Side-chain substitutions in a minibinder against ribosome-binding factor A

This site on ribosome-binding factor A, from the Patescibacteria group, posed a mixed chemical problem. Its helices, strands and loop placed hydrophobic side chains among lysines and glutamates, so a binder had to cover nonpolar patches while accommodating charges of both signs.

Target sequence: MTELRVKRFNELIKIELGKIIFDFLDVKPGVLVTVTRVITAPDLFSAAIFISVYPDSKANETFNKLNRLVYQIQQLLNKKLKVRPVPKIIFKRDINPEEAARVEELLKNINE

Starting minibinder, 72 residues: DILRGLAIIALAAEDVSAEHLEEFFEVQGKNFLRFVRAQLKESGEDTPEEFEKQKKRFEKVFEEILEEKERQ

Folding the sequences together gives this model.
Amino acid sequence: MTELRVKRFNELIKIELGKIIFDFLDVKPGVLVTVTRVITAPDLFSAAIFISVYPDSKANETFNKLNRLVYQIQQLLNKKLKVRPVPKIIFKRDINPEEAARVEELLKNINE
Amino acid sequence: DILRGLAIIALAAEDVSAEHLEEFFEVQGKNFLRFVRAQLKESGEDTPEEFEKQKKRFEKVFEEILEEKERQ
């Protein structure tokens, strides 16, 4: 599998999980849940799904709910992708304060 | 805060191709605007003008990221 095909596959997973999480996970209005990265493991049978939860105080609750529903989320993803095999998804927290602060600074400069 | 939420979405867009960027931002738009409404209510600033300002900021971020990716 070429690096380009893996990159496109990770991209597709990111977008489709975003849809599934928004529609399926009953997230409270004040909580922002974002799929920030998808990394398929070297064994090609699993994928780390990096999730950012803001505010941080809601992260534990959100991850507990994601992990409780992971089987159902996996089934919805399998149905949408139609690629065989679909990697087993594993949710992980993704917070990098330095990169987030850097992007915030750039957005502030552009939006002003 | 709202700007931090927008930055997280922009960071998530870094590895999304120009081909799929619009779809990514459509998905994130629903998520973000629901979050914005809640944040504005909490701060006591939930007015149509402030909500529209944040929506336009989100749209501008999408347009600028798309332009950068198309240059690559």
């Amino acid at each position: 599998m070429t690096e380009l095909r893996v990159k496109r596959f990770n991209e597709l997973i990111k977008i489709e999980l975003g849809k599934i999480i928004f529609d399926f996970l009953d997230v409270k209005p004040g909580v922002l849940v974002t799929v920030t990265r998808v990394i398929t493991a070297p064994d090609l049978f699993s994928a780390a799904i990096f999730i950012s939860v803001y505010p941080d105080s809601k992260a534990n609750e959100t991850f507990n709910k994601l992990n409780r529903l992971v089987y159902q989320i996996q089934q919805l993803l399998n149905k949408k992708l139609k690629v065989r095999p679909v990697p087993k998804i594993i949710f992980k927290r993704d917070i990098n304060p330095e990169e987030a602060a850097r992007v915030e600074e750039l957005l502030k400069n552009i939006n002003e | 805060d709202i700007l931090r939420g927008l930055a997280i979405i922009a960071l998530a867009a870094e590895d999304v191709s120009a081909e799929h960027l619009e779809e990514f931002f459509e998905v994130q738009g629903k998520n973000f605007l629901r979050f914005v409404r809640a944040q504005l209510k909490e701060s006591g600033e939930d007015t149509p003008e402030e909500f529209e300002k944040q929506k336009k900021r989100f749209e501008k971020v999408f347009e600028e990221i798309l332009e950068e990716k198309e240059r690559q």

All structures and binding outcomes here were computed predictions, and none was measured. Each step was made on the current lead, initially the starting design, and compared with it. Substitutions always refer to the binder.

Step 1 was E23W+Q28L, in the binder's second helix. E23 had lain against target I15 and formed a salt bridge with K19, close to the like charge of E16, while Q28 had only grazed target T34. The variant ranked far worse. It could not be placed reliably on the target, so its contacts were unknown. Trading a charge pair for a bulky ring may have contributed, but the two substitutions were not separated.

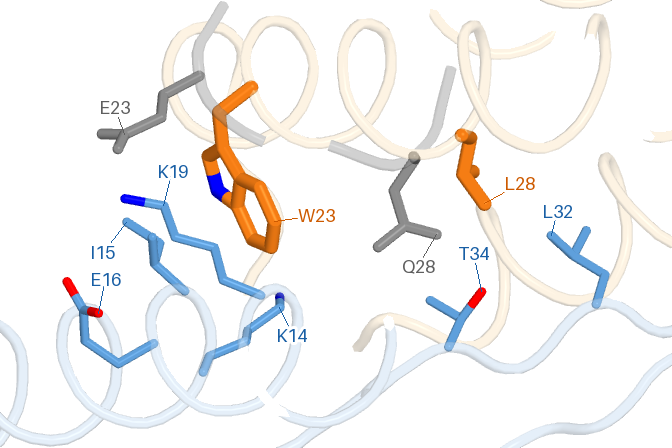
E23W+Q28L near target I15, E16, K19 and T34, with old side chains in gray, new ones in orange and target residues in blue. These views use one predicted model apiece and draw its polar contacts as dashes; the text counts only contacts that most of the models share.

Step 2, V27W+K30W, replaced a valine resting on target G18 and K19 and a lysine lying against target F22. The pair was predicted to impair binding. Both tryptophans reached F22, and W27 kept K19 but left G18. A glycine lets a neighboring helix approach closely, which may suit a compact side chain better than an indole.

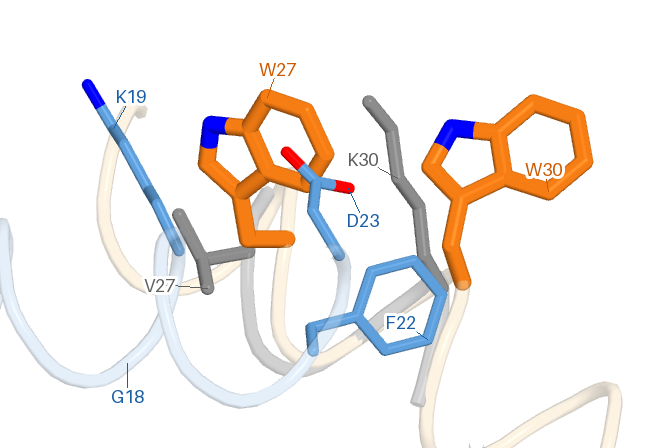
V27W+K30W beside target G18, K19 and F22.

In step 3, A10L enlarged a first-helix alanine that had scarcely reached target V103. The ranking hardly moved, and the starting design remained the current lead. L10 met target I110, but binder A7 and L11 lost their packing against V103, so the gain and losses plausibly cancelled.

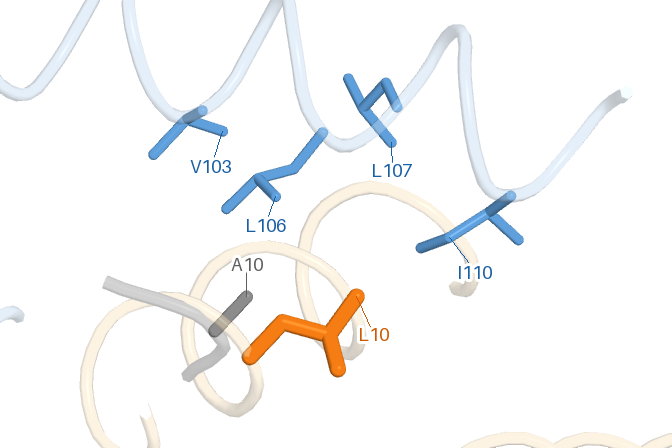
A10L with target V103, L107 and I110.

Step 4 combined R4T+F35K. R4 had leaned on target Y54 and paired with E104, and F35 had covered target G30, L32 and Y54. This design was expected to be a far weaker binder, and no dependable bound arrangement emerged. Removing a salt bridge and putting a charge on a nonpolar patch could each have been costly.

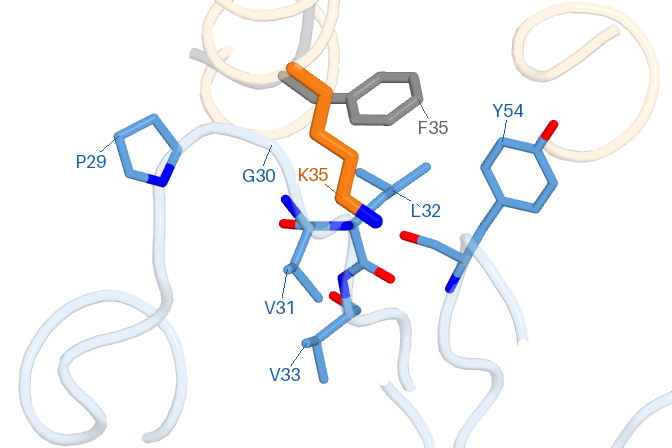
F35K, laid onto the earlier design's pose, near target G30, L32 and Y54.

E19H+V61P, step 5, changed a glutamate paired with target R8 and a third-helix valine touching target L107. The variant underperformed in silico. Neither new residue held a consistent contact with the target. The lost charge pair may have mattered, as may proline's tendency to disturb a helix.

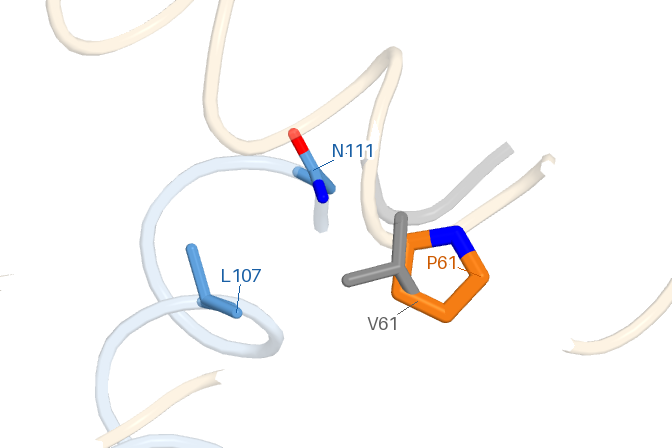
V61P near target L107 and N111.

Step 6, V16Y+Q39H, altered two marginal residues: V16, in a loop, had brushed target E11 and K14, and Q39 had brushed target G30. It ranked worse. Y16 settled against target K14 and I15, H39 stayed marginal, and binder F35 gained a backbone hydrogen bond to target P29. However, binder I8, L11 and A12 lost contacts with target T34, V103 and K14, respectively, suggesting that the first helix had been nudged out of place.

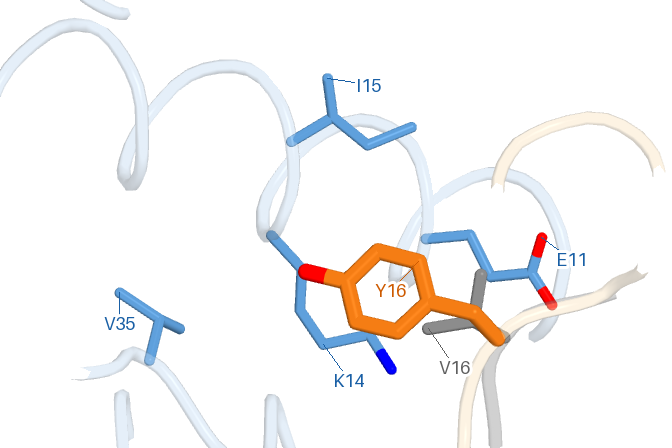
V16Y among target E11, K14 and I15.

Step 7 introduced L6Y+F35L, where L6 had touched target L107 and F35 had occupied the target's G30, L32 and Y54 patch. A weaker binder was expected. Both new side chains kept the same partners, so the contacts did not explain the result. Leucine may have filled the patch less fully, or tyrosine may have fitted L107 less well.

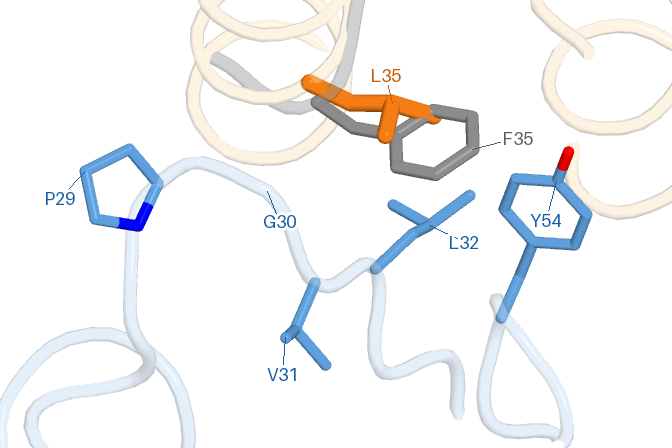
F35L against target G30, L32 and Y54.

In step 8, L3Y+L11M replaced one leucine lying on target L107 and K108 and another on target E99 and V103. Predicted binding was essentially unchanged, and neither substitution was kept. Y3 retained only L107, while M11 added target T36 to the existing contacts. Either both positions were tolerant or the effects offset each other.

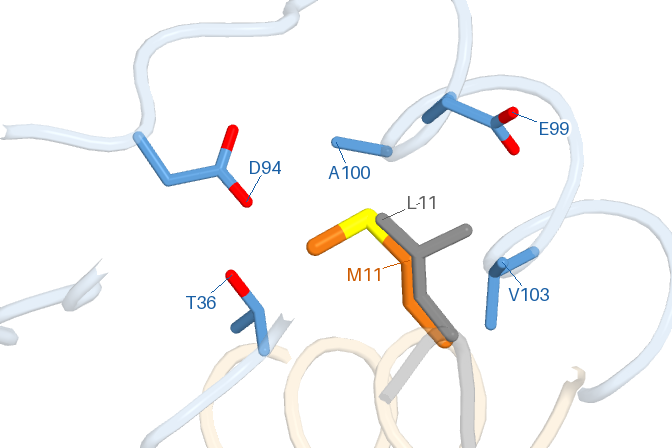
L11M with target T36, E99 and V103.

Step 9 was F24V+A38L. F24 had spanned target K14 and I15, and A38 had sat against target P29. The variant underperformed by a wide margin in silico. V24 reached only I15, while L38 stayed on P29. A phenyl ring can cover the nonpolar stem of a lysine, and losing that cover was a plausible cause, although added bulk at position 38 could not be excluded.

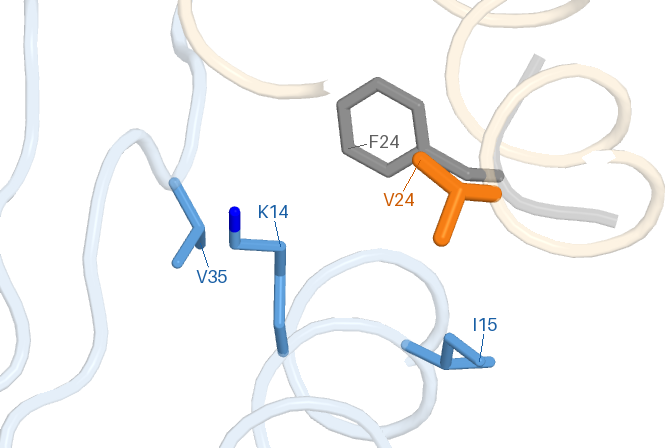
F24V beside target K14, I15 and V35.

D15N+A38I followed as step 10, changing the loop aspartate paired with target K14 and the alanine on target P29. It was predicted to impair binding. Neutral N15 made only glancing contacts, and I38 touched target P29 and G30. Binder R34 gained a salt bridge to target D26, but R4 lost its bridge to target E104 and E23 its packing on target K19. The new contacts apparently did not repay those losses.

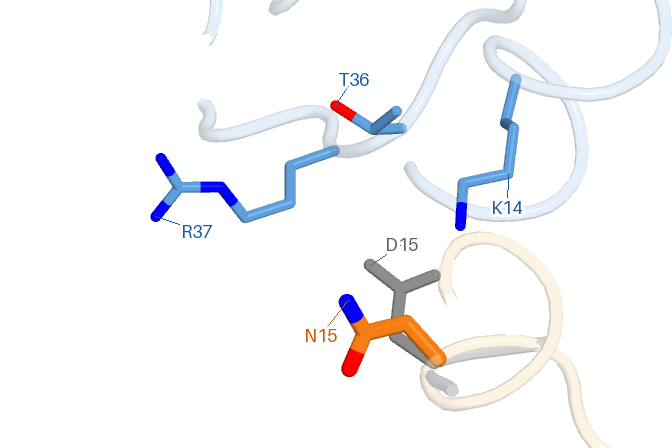
D15N near target K14, T36 and R37.

Step 11 made A12S+E19R. A12 had nestled against target T36 and hydrogen-bonded through its backbone to K14, while E19 had paired with target R8. The design ranked worse. S12 preserved both contacts, but R19 found no lasting partner. Reversing a charge near R8 was one likely cost, and a hydroxyl in a snug spot may have been another.

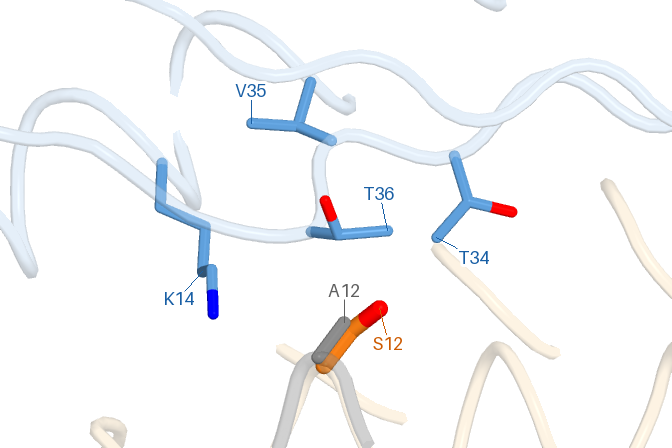
A12S with target K14, T34 and T36.

Step 12 was the single substitution N31P, in the second helix. N31 had touched target F22 and L32 and hydrogen-bonded to the backbone of V33. The variant outperformed the starting design in silico and became the current lead. P31 kept only F22, and binder E23 no longer packed against target K19, so the contacts offered no explanation for the gain. Proline may have adjusted the helix's shape or spared the cost of burying a polar amide.

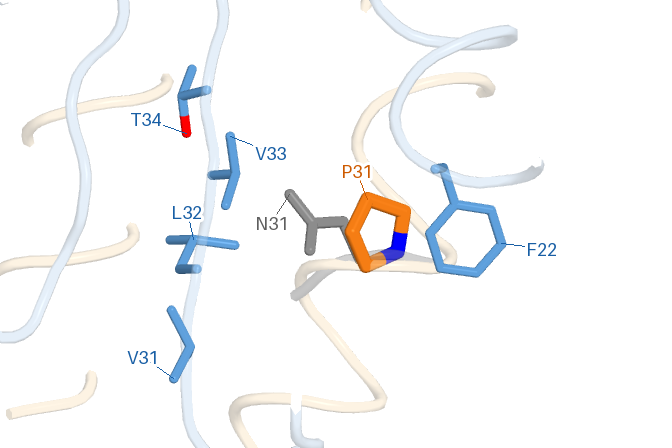
N31P near target F22, L32 and V33.

With P31 carried forward, step 13 made L3V, shortening a leucine that now lay across target E104, L107 and K108. The variant ranked level with the current lead and was not kept. V3 touched only L107, which suggested that the other contacts contributed little.

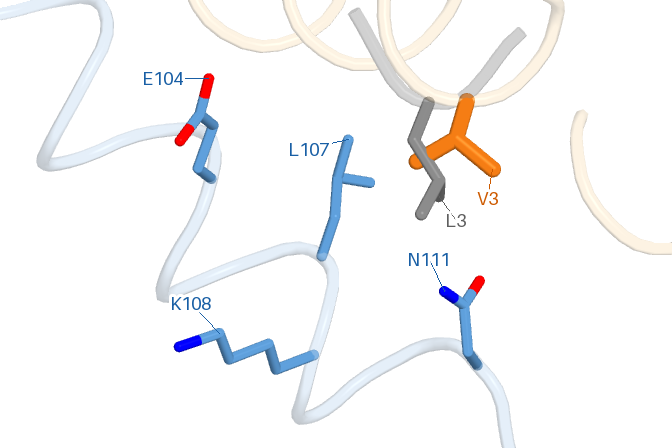
L3V beside target E104, L107 and K108.

Step 14, L3D, put a charge in place of the same leucine on target E104, L107 and K108. No appreciable change in binding was predicted, and L3 stayed. D3 merely skimmed L107. This position near the binder's N-terminus was probably exposed enough to accept very different side chains.

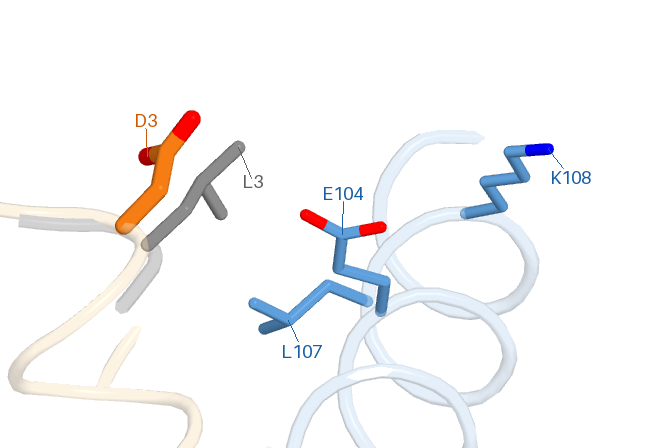
L3D beside target E104, L107 and K108.

Step 15 took K30W alone, replacing the lysine against target F22. It performed about the same in silico and was not retained. W30 also lay on F22, with no evident benefit from pairing two aromatic rings. This pointed to V27W as the likelier liability in step 2, though the current lead had since acquired P31.

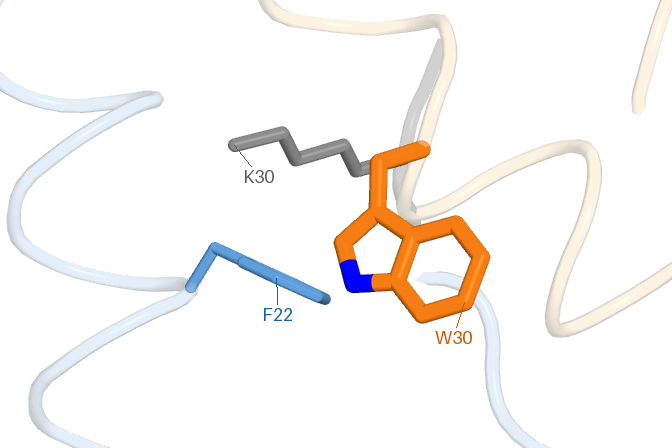
K30W next to target F22.

In step 16, A12R lengthened the alanine that touched target T36 and bonded through its backbone to K14. It was predicted to impair binding severely. R12 kept those contacts and added hydrogen bonds to target T34 and S52 and a salt bridge with E99. Binder I9 and E23 also gained packing, but A7 and L11 came away from target V103, and I8 from T34. The arginine seemed to have made room for itself at the expense of the first helix's nonpolar fit.

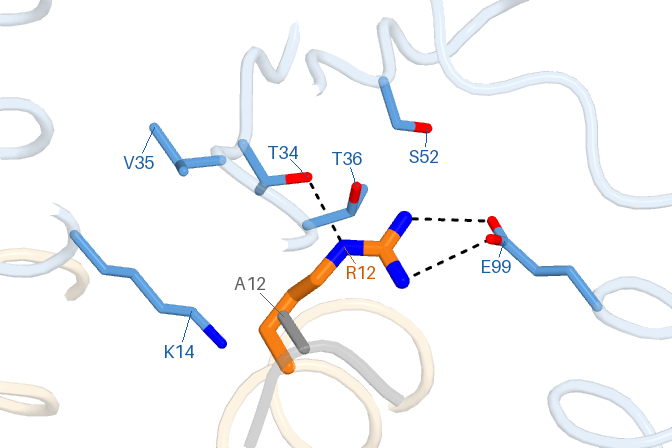
A12R among target K14, T34, T36, S52 and E99.

Step 17 was D1S+L11A. D1 had made a backbone hydrogen bond to target Y54 while sitting near the like charge of E104, and L11 had touched target E99, A100 and V103. The variant was expected to be a stronger binder and became the current lead. S1 kept the hydrogen bond, A11 touched only E99, and binder H20 lost its packing on target E11. Relief of charge repulsion, less nonpolar bulk beside E99, or both could have accounted for the gain.

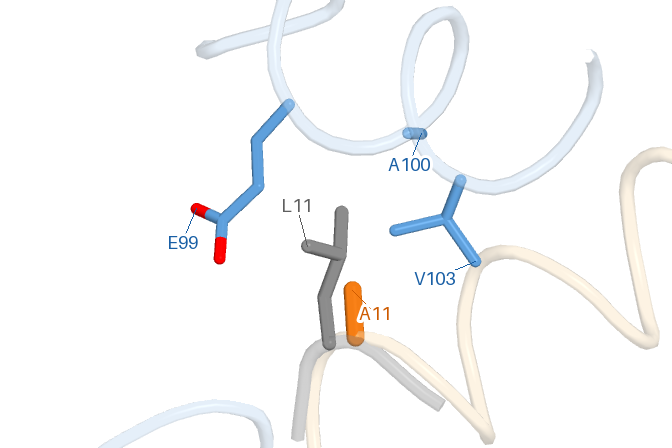
L11A with target E99, A100 and V103.

Step 18, A12V+A38N, replaced the alanine at target K14 and T36 and the alanine on target P29. It ranked worse than the current lead. V12 touched K14 and T36 without the backbone hydrogen bond, and N38 met target P29 and G30. Binder D15 lost its salt bridge to K14, although E19 regained one with target R8. The branched valine may have disturbed the polar contacts around K14, but its effect was not isolated.

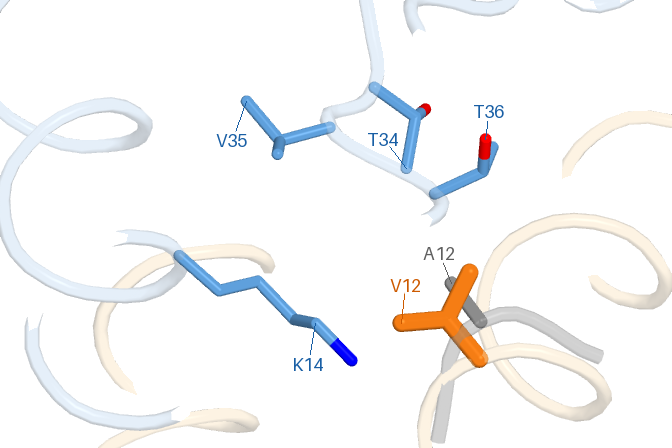
A12V near target K14, T34 and T36.

The best design overall came from step 17 and carried D1S+L11A+N31P. It ranked far better than the starting design, and its interface was predicted with confidence.

Final sequence: SILRGLAIIAAAAEDVSAEHLEEFFEVQGKPFLRFVRAQLKESGEDTPEEFEKQKKRFEKVFEEILEEKERQ

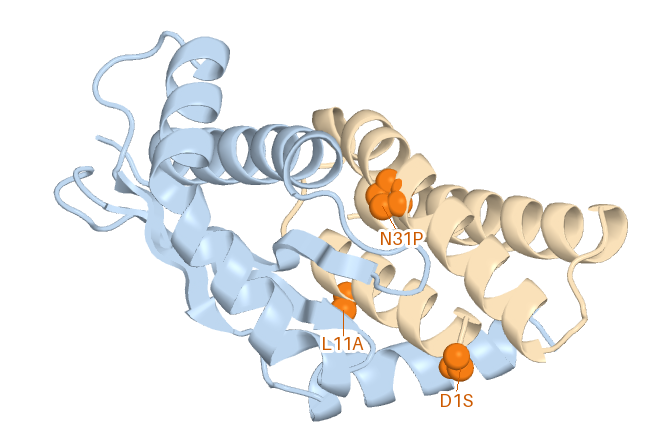
The final complex, with the target in pale blue, the binder in pale orange and the side chains of D1S+L11A+N31P as orange spheres.

The predictions favored a binder with aromatic F24 over target K14 and I15, aromatic F35 over target G30, L32 and Y54, and nonpolar L6, A7 and V61 along target V103 and L107. Complementary charges surrounded this packing, with binder R4, D15 and E23 meeting target E104, K14 and K19, respectively, while binder S17 and H20 hydrogen-bonded to target E11. Support for these positions came from modelled contacts or paired substitutions, so their individual weights remained uncertain.

Elsewhere the predictions favored compact residues: most directly proline at binder position 31 and alanine at 12, and more tentatively serine at 1, alanine at 11 and 38, and valine at 27. Positions 3, 10 and 30 tolerated the single substitutions tried there. The changes to avoid, on this computed evidence, were enlarging position 12, replacing either aromatic anchor, removing complementary charges, and adding bulk that won new contacts at the expense of the first helix's existing fit.